Biochemist: The target is a DUF952 domain-containing protein from a Chloroflexota bacterium, possibly just one domain of it. Its sequence is: MFHITTDADWARAQAEGAYSASTRELTLAQVGFVHCAFEEQVAGVANSFFRGVAKLVVLRISIDKLNAEVRYEDLEGGNVLFPHVYGPLNLDAVVAVMALPRGRDGTFTFTVAATS

The binder is an antibody Fv, starting as: VH: EVQLQQSGTVLARPGASVKMSCEASGYRLIATMSHWVKQRPGQGLEWIGAIQLKRGKESYIQKFKGKAKLTAVTSTTSVYMELSSLTNEDSAVYYCTLPDAREAKVYWGQGTLVTVSA VL: EIVLTQSPVTLSVTPGDSVSLSCRASRDVSNYLHWFQQTSHESPRLLIKYANKLASGIPSRFSGSGSGTDFTLSINSVETEDFGMYFCQQVQVLPLTFGGGTKLEIK

The two are predicted to dock like this:
Amino acid sequence: MFHITTDADWARAQAEGAYSASTRELTLAQVGFVHCAFEEQVAGVANSFFRGVAKLVVLRISIDKLNAEVRYEDLEGGNVLFPHVYGPLNLDAVVAVMALPRGRDGTFTFTVAATS
Amino acid sequence: EVQLQQSGTVLARPGASVKMSCEASGYRLIATMSHWVKQRPGQGLEWIGAIQLKRGKESYIQKFKGKAKLTAVTSTTSVYMELSSLTNEDSAVYYCTLPDAREAKVYWGQGTLVTVSA
Amino acid sequence: EIVLTQSPVTLSVTPGDSVSLSCRASRDVSNYLHWFQQTSHESPRLLIKYANKLASGIPSRFSGSGSGTDFTLSINSVETEDFGMYFCQQVQVLPLTFGGGTKLEIK
């Protein structure tokens, strides 16, 4: 399971001992969950919602290590499920941090092999 | 364009209950949390509580536990707040809000004025 | 719950003055503090997010600083449109909470 965030938000989480953002400058307290993605969804989310945001990173999250409940939900009625974490991400559940650089055409691509 | 339309002004007597509504149009956001705010005339903002639209999970600040009740209808993107046992202290404007992760902003309704008088 | 204390309660100034408004949290909220403006009977407008980031469409004369428990909103050269109420809000944990507000009024 993966989460797109900024290097600034990830640095803040490391300083605070837990990740409490949700997406795009909204917090867990505001939204109610951390918006996550399956591997194949990461590039689509990045290109749809993050094209103007610099210095993106992708957190790889081990569901087995999460303290908070994970639910798989349709966000906008399109019959596409996304993983949502209903609580803060405990940092020991974040098993990798990968850069998500822009390509020359300004778009993002993502695979675990390409980012390791 | 997303708009939050709140129900109209309420005139009520002490001890009554009122139920007000907040309906989102132009965008349906199912997995989000609606937050409600009170503002008495000439006073500051008070957070009342919030409800998850999808799951129906409620959260309230202690002052409003038992006073306010939030419910949600996900199919119409509608949220309701009921205030019970009204007193003059409940006379205020009540705002609903919805965060929008896609636009990285929070929408505010126009407010519902509640006036409690004998 | 986290209490936010704003000071001063009222600040009287002349257009062109520069001012600072204070918000103090009862415990550490990191940088999860936003500032709102309300200059009419309409809903509040977001000015500053995450303590120091200017919201979209907000003039650069507004700035924010601080982290943890002590936060400041600064207005460099107040304009007549800036008079009204200013509120801080913490968004770190539920229940979300607002400060009591600072009224910025013309001297």
């Amino acid at each position: 399971m993966f989460h797109i965030t900024t290097d600034a938000d990830w640095a803040r989480a490391q300083a605070e001992g837990a990740y409490s953002a949700s997406t795009r400058e909204l917090t867990l307290a505001q939204v109610g969950f951390v918006h996550c993605a399956f591997e194949e969804q990461v590039a689509g989310v990045a290109n749809s919602f993050f094209r103007g945001v610099a210095k993106l990173v992708v957190l790889r999250i081990s569901i087995d290590k999460l303290n908070a409940e994970v639910r798989y939900e349709d966000l906008e009625g399109g019959n596409v499920l996304f993983p949502h974490v209903y609580g803060p991400l405990n940092l020991d559940a974040v098993v990798a941090v990968m850069a998500l650089p822009r390509g020359r055409d300004g778009t993002f691509t993502f695979t675990v092999a390409a980012t390791s | 364009e997303v708009q939050l339309q709140q129900s109209g002004t309420v005139l009520a007597r002490p001890g009554a209950s009122v139920k007000m509504s907040c309906e989102a149009s132009g965008y349906r956001l199912i997995a989000t949390m609606s937050h409600w705010v009170k503002q008495r005339p000439g006073q500051g903002l008070e957070w009342i509580g919030a409800i998850q639209l999808k799951r129906g999970k409620e959260s309230y600040i202690q002052k409003f536990k038992g006073k306010a009740k939030l419910t949600a209808v996900t199919s119409t993107t509608s949220v309701y707040m009921e205030l019970s046992s009204l007193t003059n202290e409940d006379s205020a404007v009540y705002y609903c809000t919805l965060p929008d992760a896609r636009e990285a902003k929070v929408y505010w309704g126009q407010g519902t004025l509640v006036t409690v008088s004998a | 719950e986290i209490v936010l204390t704003q000071s001063p309660v009222t600040l009287s100034v002349t257009p062109g003055d520069s001012v600072s408004l204070s918000c103090r949290a009862s415990r550490d909220v990191s940088n999860y503090l936003h500032w709102f403006q309300q200059t009419s009977h309409e809903s509040p407008r977001l000015l500053i997010k995450y303590a120091n980031k200017l919201a979209s469409g907000i003039p650069s004369r507004f700035s924010g600083s601080g982290s943890g428990t002590d936060f400041t909103l600064s207005i460099n050269s107040v304009e007549t449109e800036d008079f009204g109420m200013y509120f801080c809000q913490q968004v770190q944990v539920l229940p979300l909470t607002f400060g009591g507000g600072t009224k910025l009024e013309i001297k």

Where does it sit?

Structural biologist: Mainly over the target's Thr23 to Phe33 stretch, with Arg12 and Glu16 near the light chain, and Glu69, Glu76 and Tyr86 near the heavy. Binder residues carry H: or L: and are numbered sequentially along each chain; target residues have no prefix. All structures here are predicted, and every outcome is computed from their interfaces, not measured. Each mutant is compared with the parent, the best design so far.

Biochemist: What comes of isoleucine in place of H:Ala101? That CDR-H3 alanine only grazes Thr23, Arg24 and Leu26.

Structural biologist: A large predicted gain, and this mutant becomes the parent. Isoleucine packs against Thr23 and Val31, with a backbone hydrogen bond to Arg24. Its branched hydrocarbon probably fills space that alanine leaves empty.

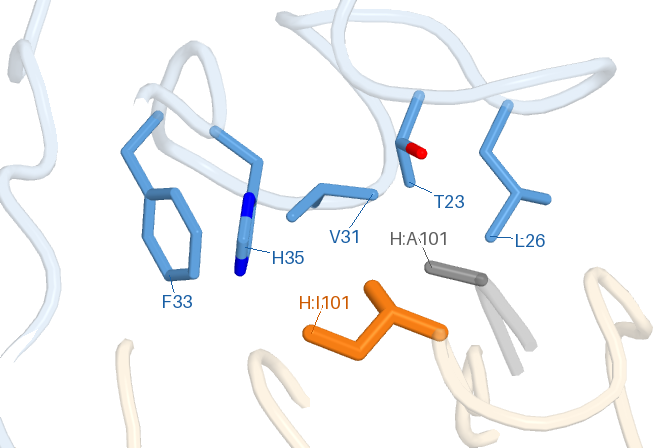
Isoleucine in place of H:Ala101 near Thr23, Leu26 and Val31, with the old side chain gray, the new orange and target residues blue. These views use one predicted model apiece and draw its polar contacts as dashes; some don't hold up in repeat predictions, and the text doesn't count them.

Biochemist: How about phenylalanine in place of H:His35, with arginine in place of L:Ser30? The histidine rests on Gln30 and hydrogen-bonds to its backbone; the serine hydrogen-bonds to Arg12 and Glu16.

Structural biologist: The predicted loss is large. Phenylalanine still touches Gln30 but cannot make the hydrogen bond. Arginine forms a salt bridge with Glu16, yet brings positive charge close to Arg12, which also loses its bond to L:Asn31. Either mutation could be responsible.

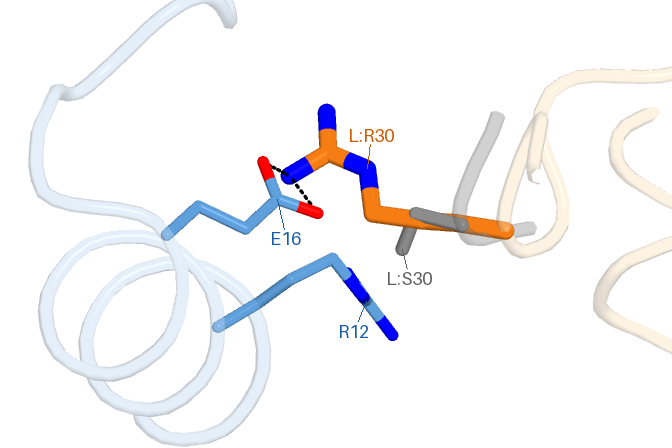
Arginine in place of L:Ser30, beside Arg12 and Glu16.

Biochemist: Take asparagine in place of H:Ile30 and serine in place of H:Ala104. The isoleucine lies against Leu75 and Glu76, the alanine against Arg24 and Leu26.

Structural biologist: Together they give a predicted loss. Asparagine keeps only Glu76, and serine trades packing for a hydrogen bond to the Arg24 backbone. Both give up a leucine contact, so lost nonpolar packing may be the cost.

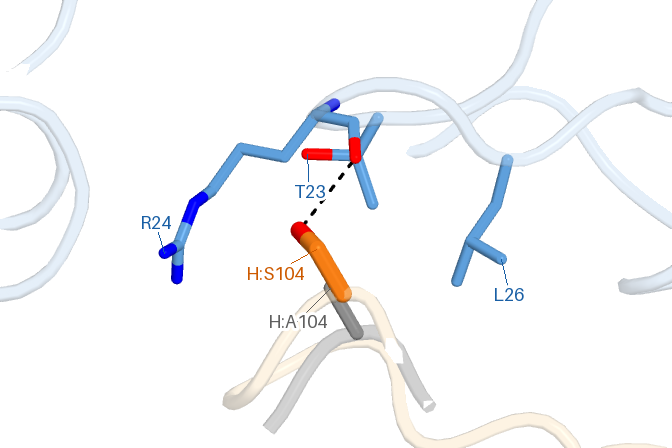
Serine in place of H:Ala104, with Thr23, Arg24 and Leu26.

Biochemist: And leucine in place of L:Val93, which just brushes Ala29?

Structural biologist: Essentially no predicted change, so the parent stays. Leucine is no more engaged with Ala29, suggesting that this position lies at the margin of the interface.

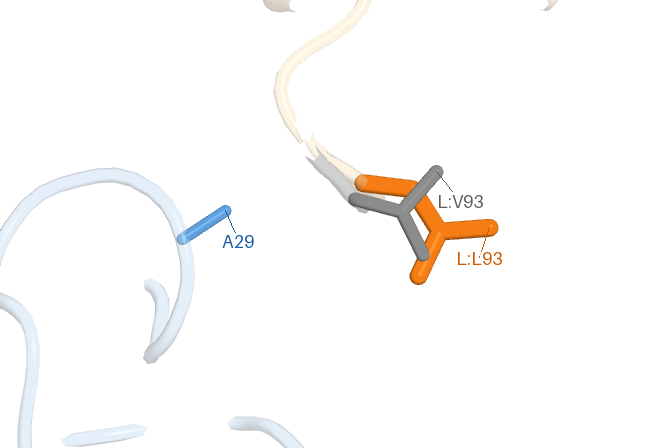
Leucine in place of L:Val93, near Ala29.

Biochemist: Consider leucine in place of H:Pro99, with aspartate in place of L:Ser30. The proline skims Leu26 and Gln30, while the serine bonds to Arg12 and Glu16.

Structural biologist: That comes out as a predicted loss. Leucine packs more fully, against Leu26, Gln30 and Val31, but aspartate loses the serine's hydrogen bonds and sits near the like-charged Glu16. With opposite charges side by side, this spot may suit a neutral residue, though neither charged replacement appears alone. Removing proline could also loosen the loop.

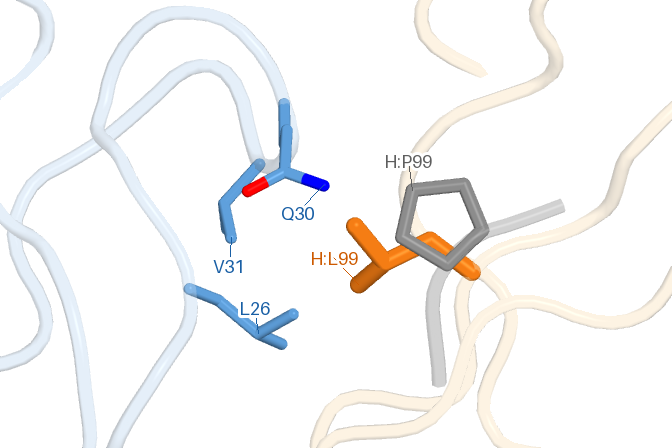
Leucine in place of H:Pro99, with Leu26, Gln30 and Val31.

Biochemist: What about serine in place of H:Ile101 and arginine in place of L:Leu96? The isoleucine has its Thr23, Val31 and Arg24 contacts; the leucine is only loosely against Ala29 and Gln30.

Structural biologist: The result is a predicted loss, and the antibody adopts a different pose. Serine now hydrogen-bonds to Glu73, and arginine pairs with Glu69 while approaching the positive Arg71. These new polar contacts apparently don't make up for the original fit.

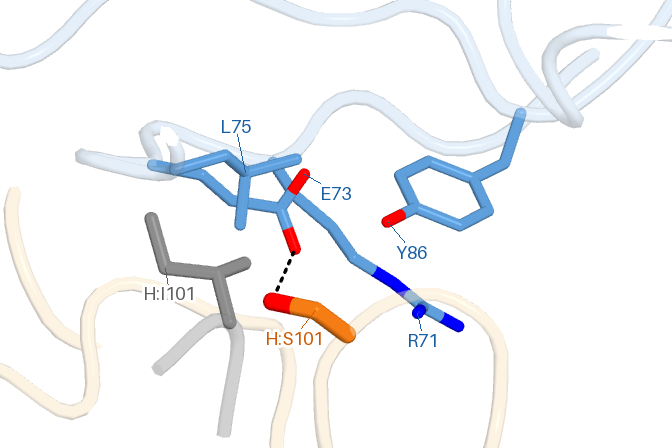
Serine in place of H:Ile101 with Arg71, Glu73, Leu75 and Tyr86, the old binder laid onto the new pose.

Biochemist: Suppose we have tyrosine in place of H:Met33, which packs against Val31, and asparagine in place of H:Gln52, which leans on Tyr86.

Structural biologist: Then there is a large predicted loss, with no reliable placement of the antibody and so no new contacts to read. A rigid ring might not fit where flexible methionine does, or the shorter amide might fall short of Tyr86.

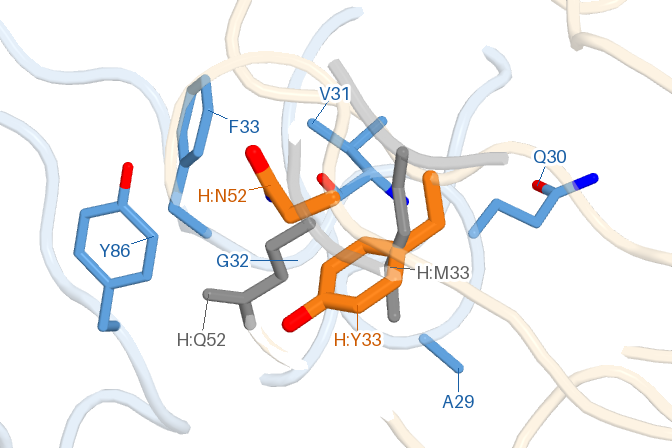
Tyrosine in place of H:Met33 and asparagine in place of H:Gln52, laid onto the parent's pose near Val31 and Tyr86.

Biochemist: How does tyrosine in place of H:Glu103 fare with lysine in place of L:Leu94? The glutamate hardly reaches Arg24, and the leucine covers Ala29.

Structural biologist: The pair brings a large predicted loss and leaves the binding position uncertain. Lysine would put a charge against a nonpolar methyl group, while tyrosine removes a negative charge near Arg24. Both explanations are guesses.

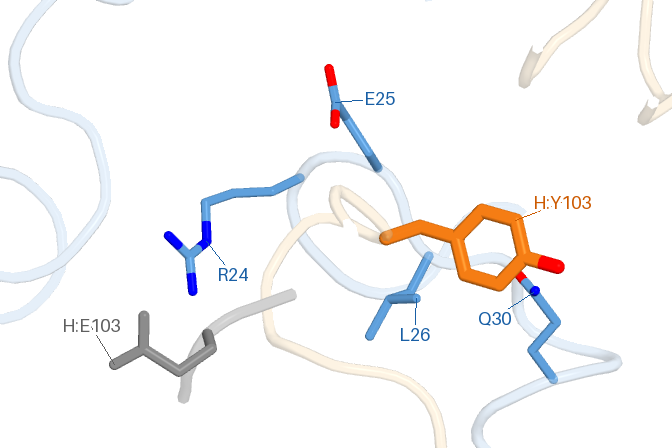
Tyrosine in place of H:Glu103, laid onto the parent's pose near Arg24, Glu25 and Leu26.

Biochemist: Now tyrosine in place of H:Lys54 and threonine in place of L:Gln92. The lysine lies along Leu75; the glutamine has only glancing contact with Glu16 and Ala29.

Structural biologist: This is a predicted gain, and both mutations pass into the new parent. Tyrosine packs against Leu75, plausibly a better partner for leucine than a charged chain, while threonine just brushes Ala29. Elsewhere, L:Lys53 gains a salt bridge with Glu25, and L:Ser30 loses its bond to Glu16. The credit can't be divided.

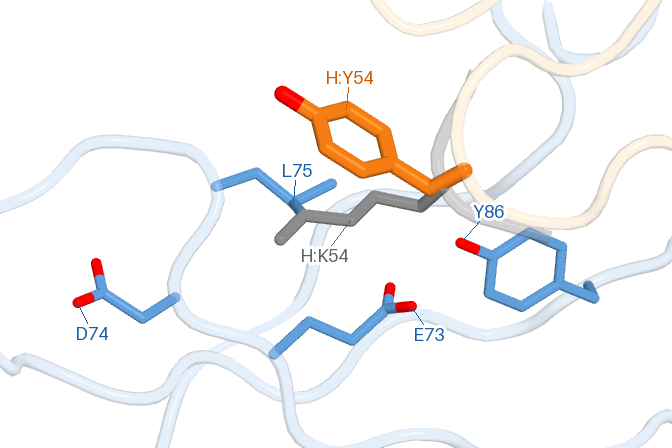
Tyrosine in place of H:Lys54, with Glu73, Leu75 and Tyr86.

Biochemist: What happens with phenylalanine in place of L:Tyr32 and valine in place of L:Lys53? The tyrosine hydrogen-bonds to Arg12 and packs against it and Thr27; the lysine has that Glu25 salt bridge.

Structural biologist: A large predicted loss follows, without a dependable model of the complex. Neither new side chain can make its predecessor's polar interaction, so leaving Arg12 and Glu25 with fewer partners is a likely cause.

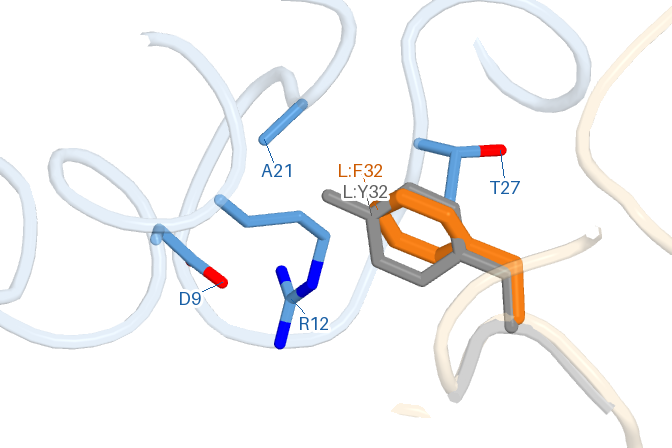
Phenylalanine in place of L:Tyr32, laid onto the parent's pose near Arg12 and Thr27.

Biochemist: And glycine in place of H:Asp100, which scarcely meets Leu26?

Structural biologist: It causes a large predicted loss, and no convincing pose emerges. Target contacts don't explain that. Aspartate may help shape CDR-H3, or glycine may make the loop too flexible.

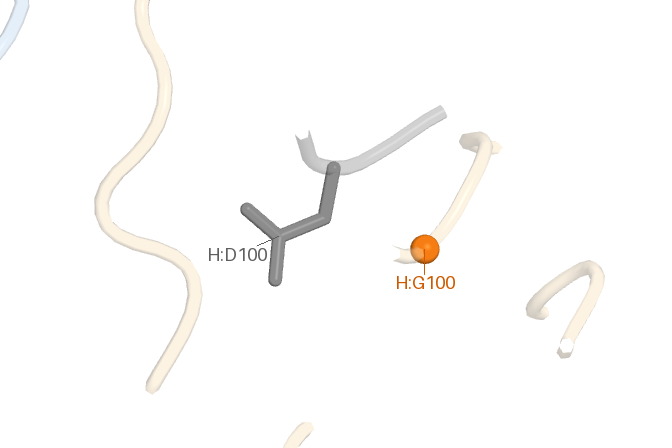
Glycine in place of H:Asp100, laid onto the parent's pose, with no target residue close enough to draw.

Biochemist: What of serine in place of H:Ile101 by itself? In this parent, isoleucine packs against Thr23, Leu26, Val31 and Phe33, with its backbone bonded to Arg24.

Structural biologist: The predictions show a large loss. Serine only grazes Thr23, Leu26 and Val31, and the backbone bond disappears. Like the original alanine, it seems too small to fill this largely hydrophobic patch.

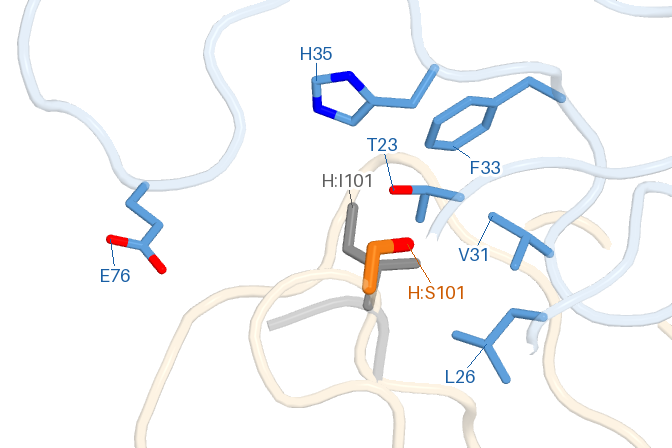
Serine in place of H:Ile101, with Thr23, Leu26, Val31 and Phe33.

Biochemist: Then aspartate in place of H:Glu103, at the fringe of Arg24?

Structural biologist: Predicted binding is about level, and the parent is kept. Aspartate stays just as peripheral. With the charge preserved, side-chain length seems to matter little.

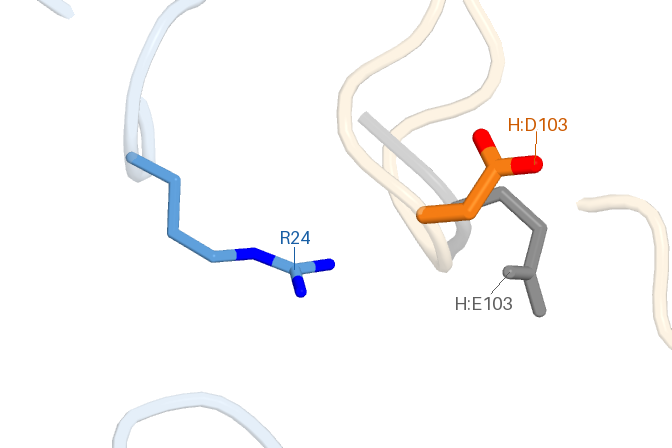
Aspartate in place of H:Glu103, near Arg24.

Biochemist: Take aspartate in place of L:Tyr32, with threonine in place of L:Val91. The tyrosine bonds to Arg12 and lies against it and Thr27. The valine packs against Gln30, its backbone bonded to Thr27.

Structural biologist: They yield a predicted gain and become the parent. Aspartate forms a salt bridge with Arg12, threonine keeps valine's contacts, and L:Leu96 settles against Ala29. Charge pairing is a plausible reason, though neither mutation is isolated. Taken with the phenylalanine mutant, it hints that a polar partner for Arg12 matters more than a ring.

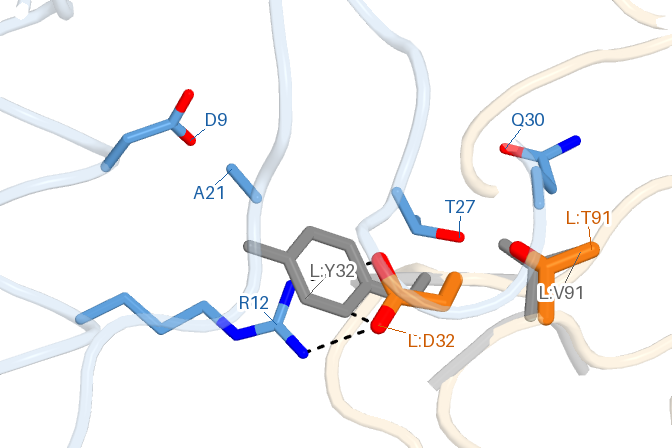
Aspartate in place of L:Tyr32 and threonine in place of L:Val91, with Arg12, Thr27 and Gln30.

Biochemist: How about leucine in place of H:Met33 and tyrosine in place of H:Arg102? Methionine touches Val31, and the arginine's backbone bonds to Arg24.

Structural biologist: It amounts to a predicted loss. Leucine packs against Val31 and Gly32, adding a backbone bond to Val31. Tyrosine keeps the Arg24 bond, reaches Phe49 and hydrogen-bonds to Glu76. However, H:Ile30 leaves Leu75 and Glu76, and H:Thr32 leaves Val31. A shifted CDR-H1 may cost more than the additions bring.

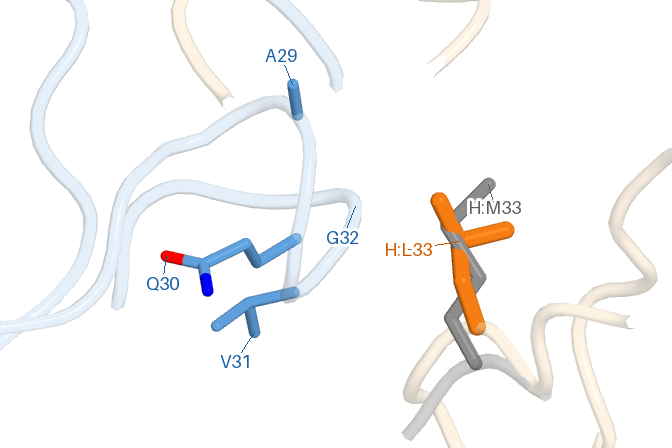
Leucine in place of H:Met33, with Gln30, Val31 and Gly32.

Biochemist: Consider phenylalanine in place of H:Tyr54, which rests on Leu75, and threonine in place of L:Asn31, which hydrogen-bonds to Arg12.

Structural biologist: The prediction is roughly unchanged, so neither is adopted. Phenylalanine keeps the Leu75 packing, suggesting that the hydroxyl is dispensable. Threonine makes no lasting target contact, though new Thr27 contacts from L:Asp32 and L:Tyr50 may compensate.

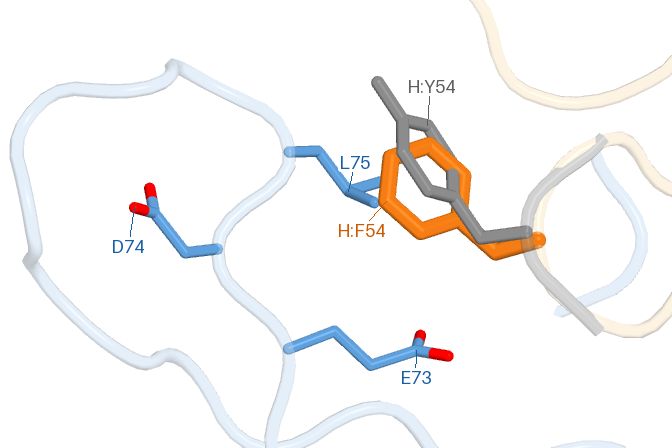
Phenylalanine in place of H:Tyr54, with Glu73, Asp74 and Leu75.

Biochemist: And histidine in place of H:Ile101, with serine in place of L:Asn31? The isoleucine sits against Thr23 and Val31, the asparagine bonded to Arg12.

Structural biologist: Here the predicted loss is large. Histidine keeps that packing and hydrogen-bonds to Glu76, but H:Ile30, H:Thr32 and H:Arg55 all lose contacts, and serine lets go of Arg12. Since the previous mutant tolerates losing that Arg12 bond, I suspect the polar ring in a hydrophobic patch, though serine may contribute.

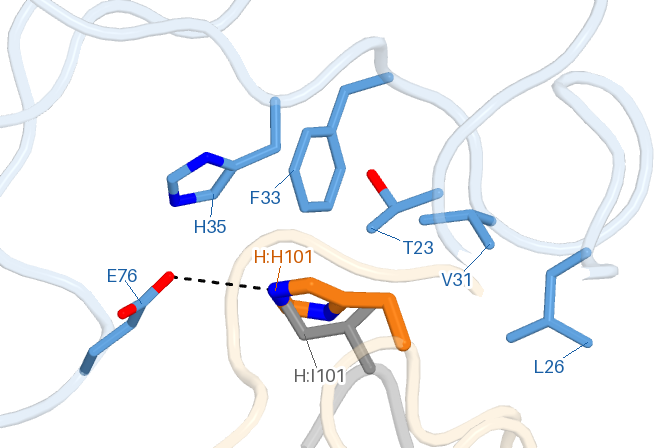
Histidine in place of H:Ile101, with Thr23, Val31, Phe33 and Glu76.

Biochemist: Which design is best overall?

Structural biologist: The one carrying H:Ile101, H:Tyr54, L:Thr92, L:Asp32 and L:Thr91. It shows a large predicted gain over the start, with a confidently modelled interface: VH: EVQLQQSGTVLARPGASVKMSCEASGYRLIATMSHWVKQRPGQGLEWIGAIQLYRGKESYIQKFKGKAKLTAVTSTTSVYMELSSLTNEDSAVYYCTLPDIREAKVYWGQGTLVTVSA VL: EIVLTQSPVTLSVTPGDSVSLSCRASRDVSNDLHWFQQTSHESPRLLIKYANKLASGIPSRFSGSGSGTDFTLSINSVETEDFGMYFCQQTTVLPLTFGGGTKLEIK

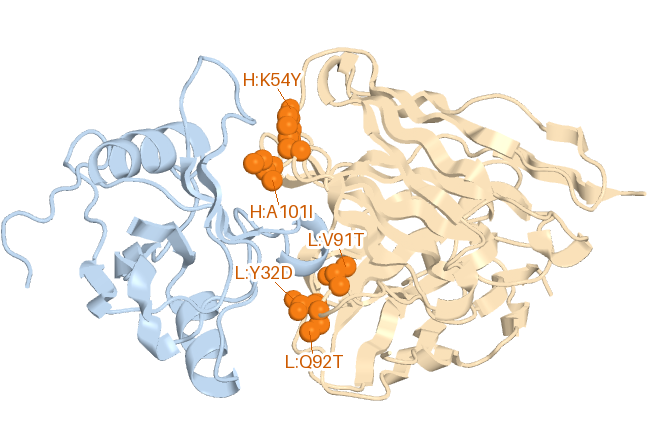
The final complex, target pale blue and binder pale orange, with side chains that differ from the start as orange spheres.

Biochemist: So what does this target want from a binder?

Structural biologist: Most clearly, the predictions favor a branched hydrophobic side chain at H:101, against Thr23 and Val31, and keeping the neighboring H:Asp100. With less certainty, because these mutations come in pairs, they favor an aromatic ring at H:54 over Leu75, an acid at L:32 facing Arg12, and lysine at L:53 beside Glu25, which L:Lys49 also engages.

Around those, they favor retaining H:His35 for its bond to the Gln30 backbone, and nonpolar packing from H:Ile30, H:Met33, H:Ala104 and L:Leu94. H:Arg55 against Glu69 and L:Tyr50 along Glu25 to Thr27 also hold the modelled interface, but are never varied. L:93 and H:103 tolerate conservative swaps.

They disfavor small or polar residues at H:101, glycine at H:100, and probably either charge at L:30, between Arg12 and Glu16. They also warn against adding contacts at the expense of existing ones, since several mutants with new hydrogen bonds or salt bridges still show a predicted loss.